# Fitting a helical minibinder to cytochrome c

This site on a cytochrome c from Pseudomonadota mixes nonpolar patches with many arginines and lysines and a few acids. A binder has to cover the patches without leaving the nearby charges deprived of both water and partners.

Target sequence: MISLKPYLRAAPLLIGACLMLAGCGPKADTHPGQPVTKRRALLQETLRTFEPMGIMVRGKTPYVAAKFLTLADKLQSLSTQPWPYFPPGSTYAPSRAKPAVWQQAAQFKQAQDTYIKAVSGLAASAKTGNLDAIRPAYMHVSDSCAACHKTFRGPSVL

Starting binder, 65 residues: NEEEEQREFEELHRRFRRFMNRMMRRNAGGSSSSSDDDEDEEESEEEDDRFWKRLMSLMRRFFDL

Co-folded model of the target and the binder:
């Protein structure tokens, strides 16, 4: 007769330990929903998606329409995901968001909408397969990133 | 510092925009006007690679929101 009692206790402890290990070292992001961790991961993935598209647009690698379209669709899917993870008070390390994100919330929302619209235009141009349409659309996305960053990102470590 | 990084980013982004504008003019099939003289620099592969990597590196630092 195998007693499940010791294994059931060990199983809950093992599960709990895994969760506590996630918070033991660096993490923790102990805030509900982990907003800083989530938005940073989404924004980093956004750039990892955006960067290789630029190499094709600049003519440094062959333009492969199917690959570009896959990346453009991923970029579009990512383009709306970070913004719910900016609740008030989410300014703790390692976030570099300036207070302006919350003090100028309408301007931040407008920057988000401008970026999302630019990405939608890039995705639409990618469906045409026409590099002459894609290049200006890629530049509009890049410009929207630059404009948003100028206002809303602060210094890292001084 | 942040001010210097922002200035460098804007400079590199302006270079990127100029590069792209030249490509779009060339692909439009427009005959080149006499404007070929503003600096037809075909930067070396090494310089272009360093430029792009630096621009993307600054962009990554800017996405640390």
């Amino acid at each position: 007769m195998i007693s499940l009692k010791p294994y059931l206790r060990a199983a809950p402890l093992l599960i709990g330990a895994c969760l506590m290990l996630a918070g033991c070292g660096p993490k923790a992001d102990t805030h509900p929903g982990q907003p800083v961790t989530k938005r940073r991961a989404l924004l980093q993935e956004t750039l990892r998606t955006f960067e290789p598209m630029g190499i094709m647009v600049r003519g440094k690698t062959p333009y492969v329409a199917a690959k570009f379209l896959t990346l453009a669709d991923k970029l579009q899917s990512l383009s709306t995901q970070p913004w719910p993870y900016f609740p008030p008070g989410s300014t703790y390390a390692p976030s570099r968001a300036k207070p302006a994100v919350w003090q100028q919330a309408a301007q931040f929302k407008q920057a988000q909408d401008t970026y999302i619209k630019a990405v939608s235009g890039l995705a639409a141009s990618a469906k045409t397969g026409n590099l002459d349409a894609i290049r200006p659309a890629y530049m509009h996305v890049s410009d929207s990133c630059a404009a948003c960053h100028k206002t809303f990102r602060g210094p890292s470590v001084l | 510092n942040e001010e210097e990084e922002q200035r460098e980013f804007e400079e590199l982004h302006r270079r990127f925009r100029r590069f792209m504008n030249r490509m779009m003019r060339r692909n439009a099939g427009g005959s080149s006007s006499s404007s070929d003289d503003d600096e037809d620099e075909e930067e070396s592969e090494e310089e272009d690679d360093r430029f792009w990597k630096r621009l993307m590196s600054l962009m990554r630092r800017f996405f640390d929101l």

All structures and binding changes here are computed, and none is measured in a laboratory. Each mutant is built on the running best, initially the starting binder. Target residues are identified as such; all others are the binder's.

## The two contact helices

Should His13→Glu/Met23→Gln/Met24→Leu/Glu45→Asp bind worse than the running best? His13 touches target Ser142 and Asp143, both methionines meet target Arg135, and Glu45 pairs with target Lys60.

Prediction: Yes, far worse, with no reliable placement of the binder. Glu13 may repel target Asp143, though its effect is not isolated.

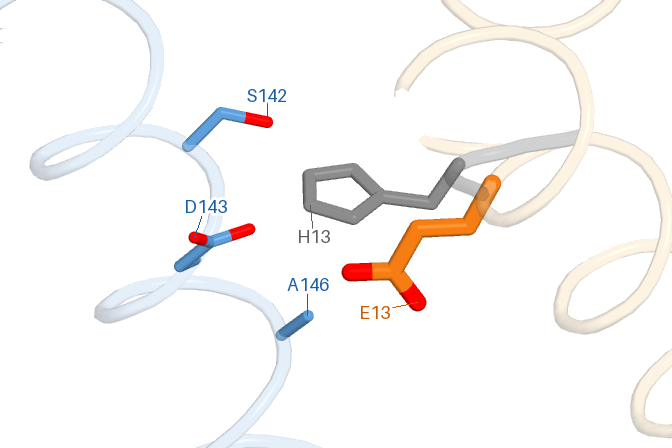
His13→Glu near target Ser142 and Asp143, with the old side chain gray, the new one orange and target residues blue. Each close-up shows one of several predicted models, with close polar atoms joined by dashes; the text follows the consensus of the predictions, so the two can differ.

How would you categorise Glu5→Arg/His13→Glu/Trp52→Thr/Arg60→Gln? Glu5 grazes target Arg153, His13 hydrogen-bonds to target Ser142, Trp52 covers target Gly54, Ile55 and Arg58, and Arg60 pairs with target Glu51.

Prediction: Strongly affinity-reducing. The pose is uncertain, but removing a large ring and a salt-bridging charge could compound any repulsion from Glu13.

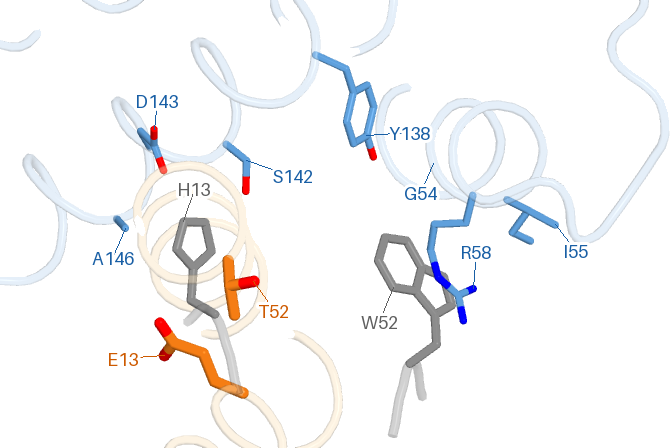
His13→Glu/Trp52→Thr, laid onto the earlier pose, near target Asp143, Gly54 and Arg58.

How does Gln6→Glu/Met23→Leu/Trp52→Tyr/Phe62→Trp compare with the running best? Gln6 skims target Lys150, Met23 and Trp52 meet target Arg58, and Phe62 lies against target His149 and Arg153.

Prediction: It binds more weakly. Leu23, Tyr52 and Trp62 keep their packing partners, and Tyr52 hydrogen-bonds to the backbone of target Glu51. However, position 62 loses its backbone hydrogen bond to target His149, perhaps because the larger ring shifts the helix.

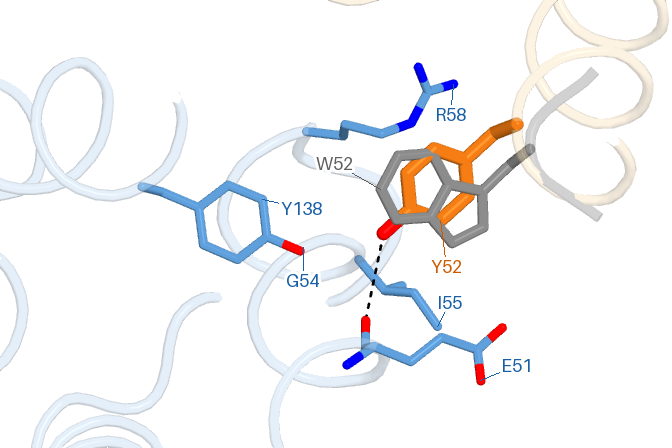
Trp52→Tyr beside target Glu51, Gly54 and Arg58.

Should Phe16→Met/Met59→Leu/Phe62→Tyr bind worse than the running best? Phe16 contacts target Arg58 and Tyr138, Met59 target Leu47, and Phe62 target His149 and Arg153.

Prediction: Yes, much worse. Without a dependable pose, contacts cannot reveal the cause.

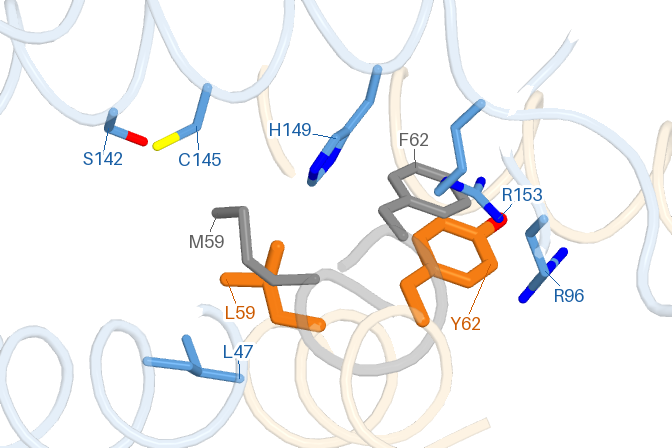
Phe62→Tyr/Met59→Leu near target Leu47, His149 and Arg153.

## Helix 3 and the tail

Is Trp52→Phe/Phe63→Leu affinity-enhancing, reducing or neutral? Trp52 covers target Gly54 and Ile55, while Phe63 rests on target Leu43, Thr46 and Leu47.

Prediction: Affinity-reducing, with the placement unresolved. Shrinking both side chains may leave too little packing in this design.

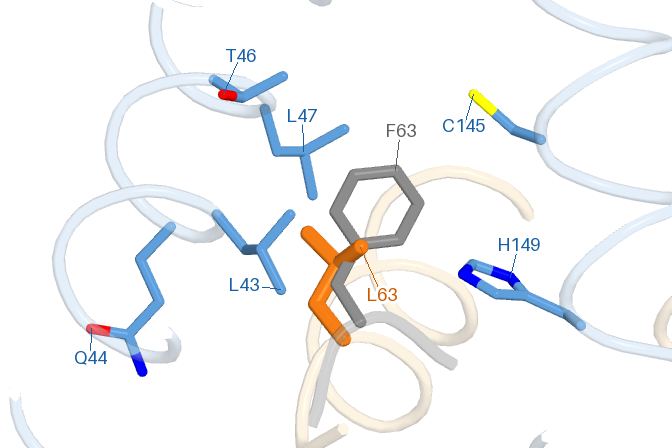
Phe63→Leu near target Leu43, Thr46 and Leu47.

How does Asp48→Gln/Asp64→Val compare with the running best? Asp48 forms salt bridges with target Arg58 and Lys60. In the tail, Asp64 pairs with target Arg40 and contacts target Arg96.

Prediction: It binds more tightly and becomes the running best. Val64 nestles against target Arg40, Leu43 and Gln44, its backbone hydrogen-bonding to that arginine. Gln48 makes little contact, but Asp49 takes over both of Asp48's bridges. Added nonpolar burial, with those charges still paired, plausibly explains the gain.

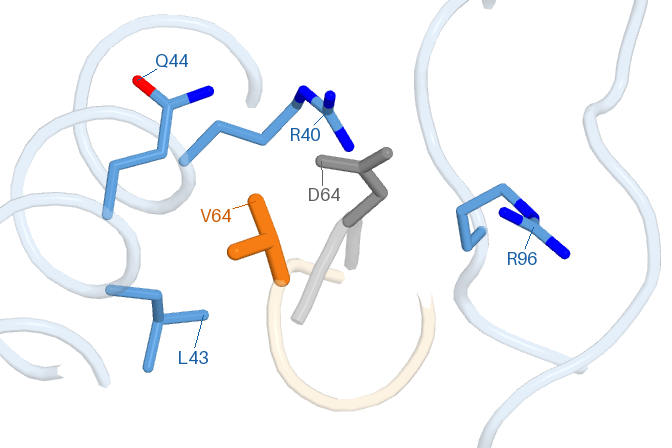
Asp64→Val among target Arg40, Leu43 and Gln44.

## The aromatic side chains

Should Phe9→Tyr/Arg17→Lys/Phe19→Thr bind worse than the running best? Along helix 1, Phe9 touches target Ala146 and His149, Arg17 pairs with target Asp143, and Phe19 leans on target Arg58.

Prediction: No, about the same, and it is not kept. Tyr9 hydrogen-bonds to target His149, Lys17 preserves the salt bridge, and Thr19 loses contact. Gains and losses may cancel.

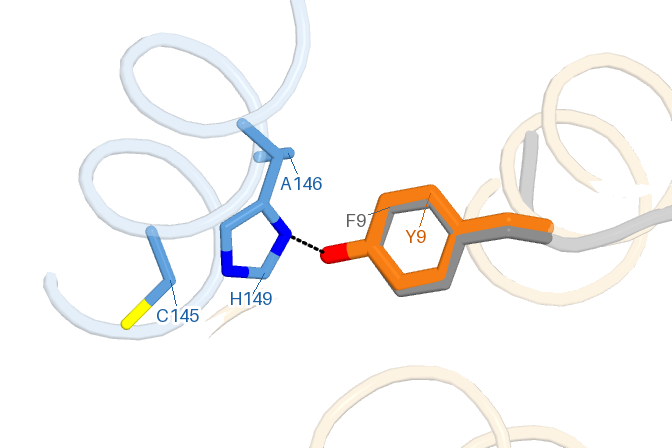
Phe9→Tyr beside target Ala146 and His149.

How would you categorise Phe19→Glu/Phe51→Val/Phe62→Leu? Phe19 meets target Arg58, Phe51 has no lasting target contact, and Phe62 touches target His149 and Arg153.

Prediction: Affinity-enhancing, so all three carry forward. Glu19 adds a salt bridge to target Arg58, which Phe16 also touches again. Leu62 retains both partners and Val51 stays uninvolved. The new charge pair is a likely contributor, though untested alone.

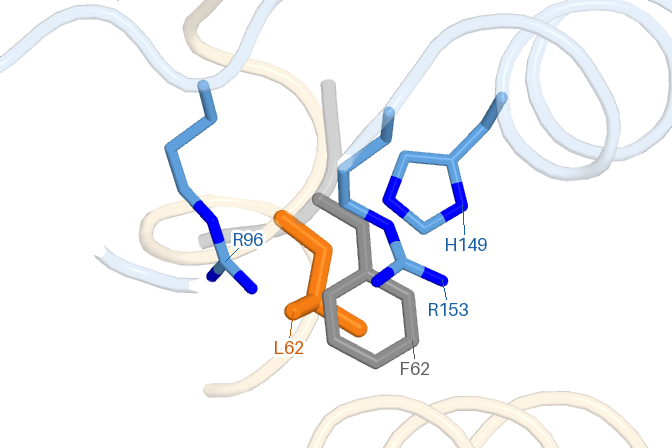
Phe62→Leu near target Arg96, His149 and Arg153.

How does Gly29→Val/Trp52→Phe/Phe63→Leu compare with the running best? Gly29 sits in a loop without steady target contact. Trp52 now also reaches target Glu51 and Tyr138, and Phe63 meets target Leu47, Cys145 and His149.

Prediction: It binds about as well, leaving the running best unchanged. The smaller residues release target Tyr138 and Cys145, while Met56 gains target Phe50, perhaps compensating. The same pair at 52 and 63 fared worse earlier, so context appears to matter.

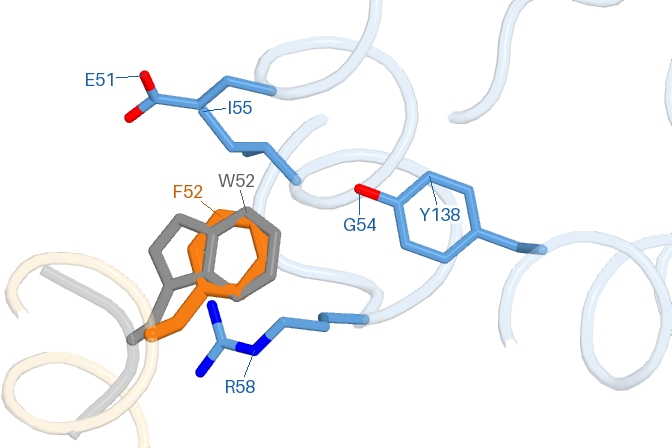
Trp52→Phe near target Gly54, Ile55 and Tyr138.

## The chain ends and the central patch

Should Glu5→Gln/Asp49→Trp/Leu65→Gln bind worse than the running best? Glu5 pairs with target Arg96 and Asp49 with target Arg58. Leu65 tucks against target Phe86, Ala97 and Arg153.

Prediction: Yes, far worse. Both salt bridges disappear, Trp49 meets target Ile55, and Gln65 touches only target Arg96, losing its backbone hydrogen bonds. A polar amide probably suits the leucine's pocket poorly, and the lost charges may add to the cost.

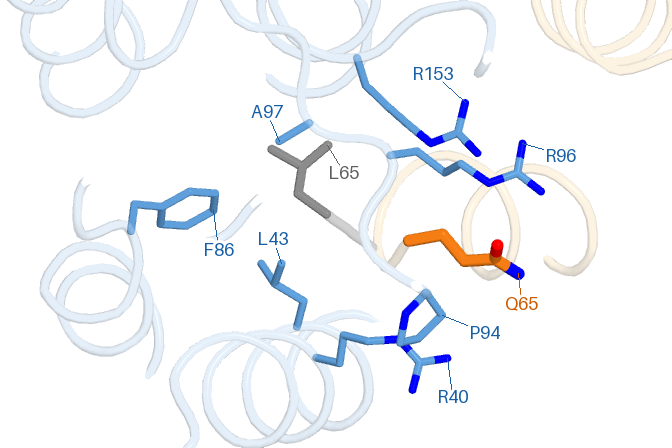
Leu65→Gln near target Phe86, Arg96 and Ala97.

Is Gly29→Val/Trp52→Phe affinity-enhancing, reducing or neutral? Gly29 lacks a target partner, and Trp52 spans target Glu51, Gly54, Ile55, Arg58 and Tyr138.

Prediction: Affinity-neutral, and not adopted. Phe52 gives up target Ile55 and Tyr138, while Met56 again gains target Phe50. A single ring seems sufficient here.

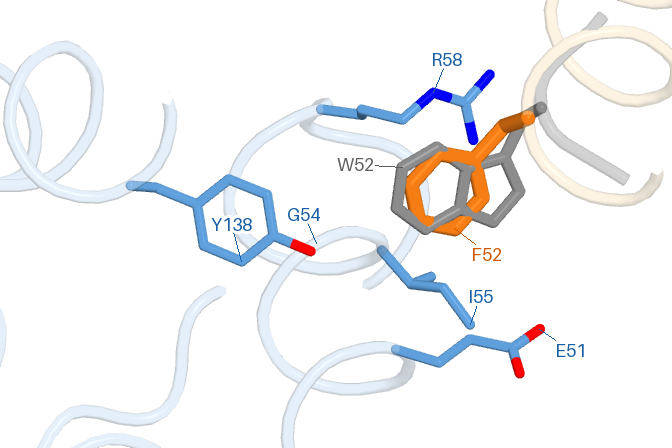
Trp52→Phe beside target Glu51, Gly54 and Arg58.

## Helix 1 and the target's basic residues

How does Glu2→Lys/Glu19→Lys/Asn27→Gly/Glu45→Lys compare with the running best? Glu2 touches target Gly154 and Pro155, and Glu19 pairs with target Arg58. Asn27 and Glu45 brush target Asp132 and Lys60, respectively.

Prediction: It binds far more weakly. Lys19 cannot keep the salt bridge, Lys45 disengages, and Glu5 loses its bridge to target Arg96. Three acid-to-lysine changes probably repel this basic surface, and glycine may loosen the helix.

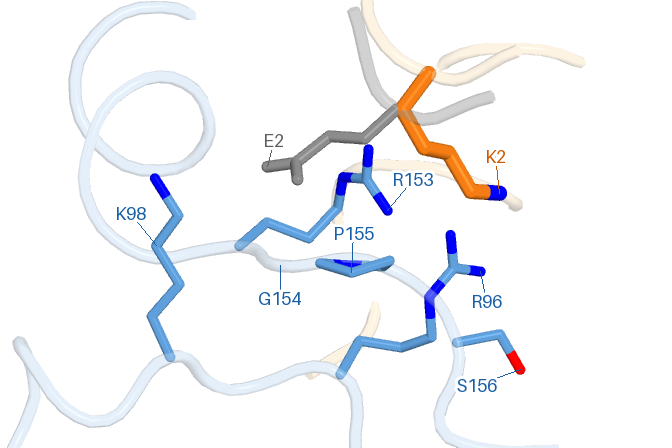
Glu2→Lys near target Arg96, Lys98 and Pro155.

Should Phe9→Tyr/Phe16→Tyr/Leu62→Ile bind worse than the running best? Phe9 meets target Ala146; Phe16, target Arg58, Tyr138 and Met139; and Leu62, target His149 and Arg153.

Prediction: Yes, much worse. Tyr9 and Ile62 keep their partners, but Tyr16 retains only target Arg58, which Glu19 releases. Since Tyr9 appeared in a neutral mutant, a poorly accommodated hydroxyl at 16 is a likelier cause, though Ile62 may contribute.

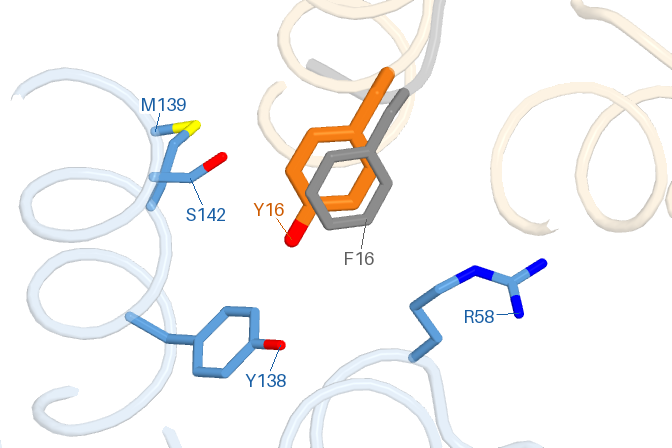
Phe16→Tyr among target Arg58, Tyr138 and Met139.

How would you categorise Glu5→Leu/Gln6→Asp/Ser32→Leu/Trp52→Phe? Glu5 pairs with target Arg96, Gln6 hydrogen-bonds to target Arg153, loop residue Ser32 has no steady target partner, and Trp52 covers the patch around target Gly54.

Prediction: Affinity-enhancing, giving a new running best. Asp6 forms a salt bridge with target Arg153, Glu2 takes over target Arg96, and Met56 gains target Phe50. Neither new leucine engages the target. Phe52 featured in neutral mutants of the same parent, so the rearranged charge pairs may matter more.

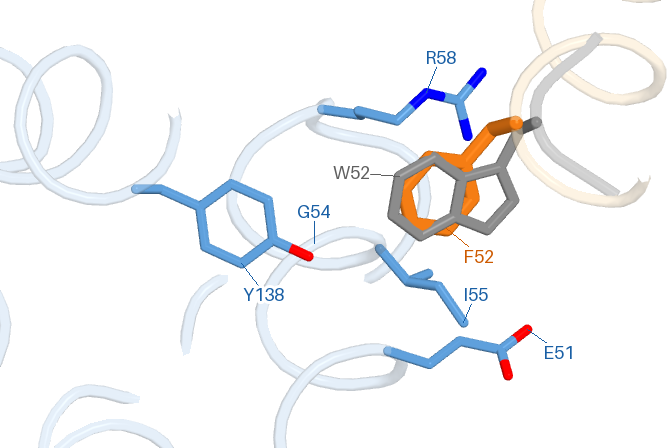
Trp52→Phe near target Gly54, Arg58 and Tyr138.

How does Asp6→Glu/Glu10→Pro compare with the running best? Asp6 pairs with target Arg153, and Glu10 just reaches target Lys150.

Prediction: It binds more weakly. Glu6 keeps the bridge, while Pro10 makes no stable contact. Proline lacks a backbone amide hydrogen and probably disturbs helix 1.

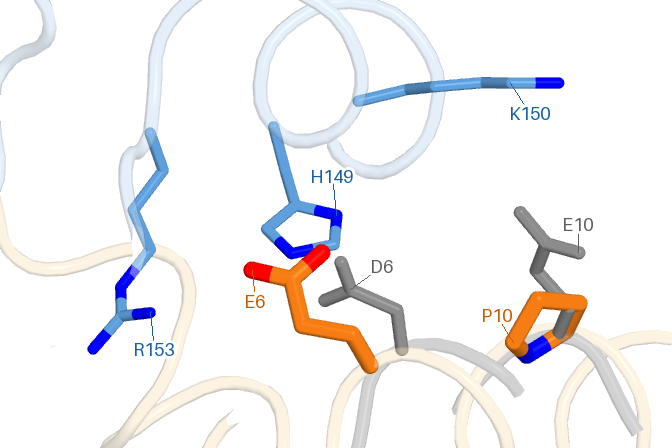
Asp6→Glu/Glu10→Pro near target His149, Lys150 and Arg153.

Should Glu19→Phe/Phe52→Trp/Phe63→Leu bind worse than the running best? Glu19 pairs with target Arg58, Phe52 covers target Gly54 and Ile55, and Phe63 contacts target Cys145, Ala146 and His149.

Prediction: Yes, worse. Phe19 disengages, Trp52 trades target Ile55 for target Tyr138, and Leu63 loses target Ala146. The missing salt bridge at 19 is a plausible cause, though not an isolated one.

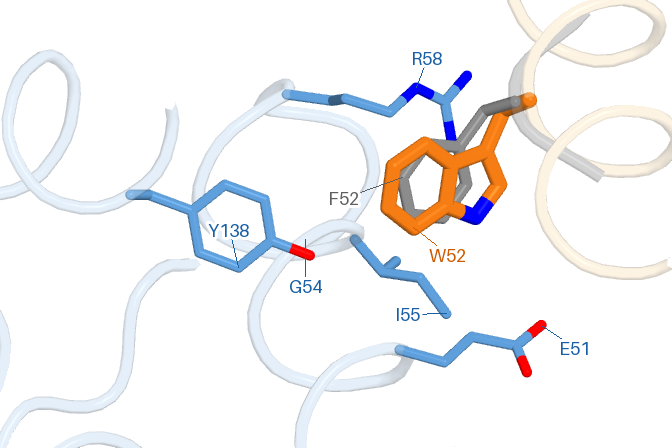
Phe52→Trp beside target Ile55, Arg58 and Tyr138.

## The whole interface

The best design overall carries Glu5→Leu/Gln6→Asp/Phe19→Glu/Ser32→Leu/Asp48→Gln/Phe51→Val/Trp52→Phe/Phe62→Leu/Asp64→Val. It has a confidently modelled interface and is predicted to bind far better than the start.

Final sequence: NEEELDREFEELHRRFRREMNRMMRRNAGGSLSSSDDDEDEEESEEEQDRVFKRLMSLMRRLFVL

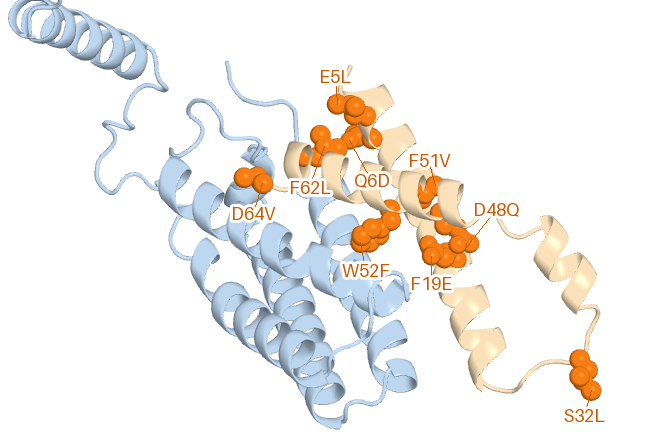
The final complex, with the target pale blue, the binder pale orange and side chains that differ from the start as orange spheres.

The predictions favor nonpolar packing bordered by matched charges. Phe16 sits against target Tyr138 and Met139, phenylalanine or tryptophan at 52 covers target Gly54, and leucine suffices at 62. In the tail, Val64 meets target Leu43 and Leu65 reaches target Phe86. Acids at 2 and 6 pair with target Arg96 and Arg153, and those at 19 and 49 with target Arg58. His13 and a basic residue at 17 face target Asp143.

Because substitutions come in groups, individual blame remains uncertain. Still, the predictions argue against an acid at 13, lysines facing the basic surface, proline within helix 1, a polar residue at 65, replacing Phe16, and rings larger than phenylalanine's at 62.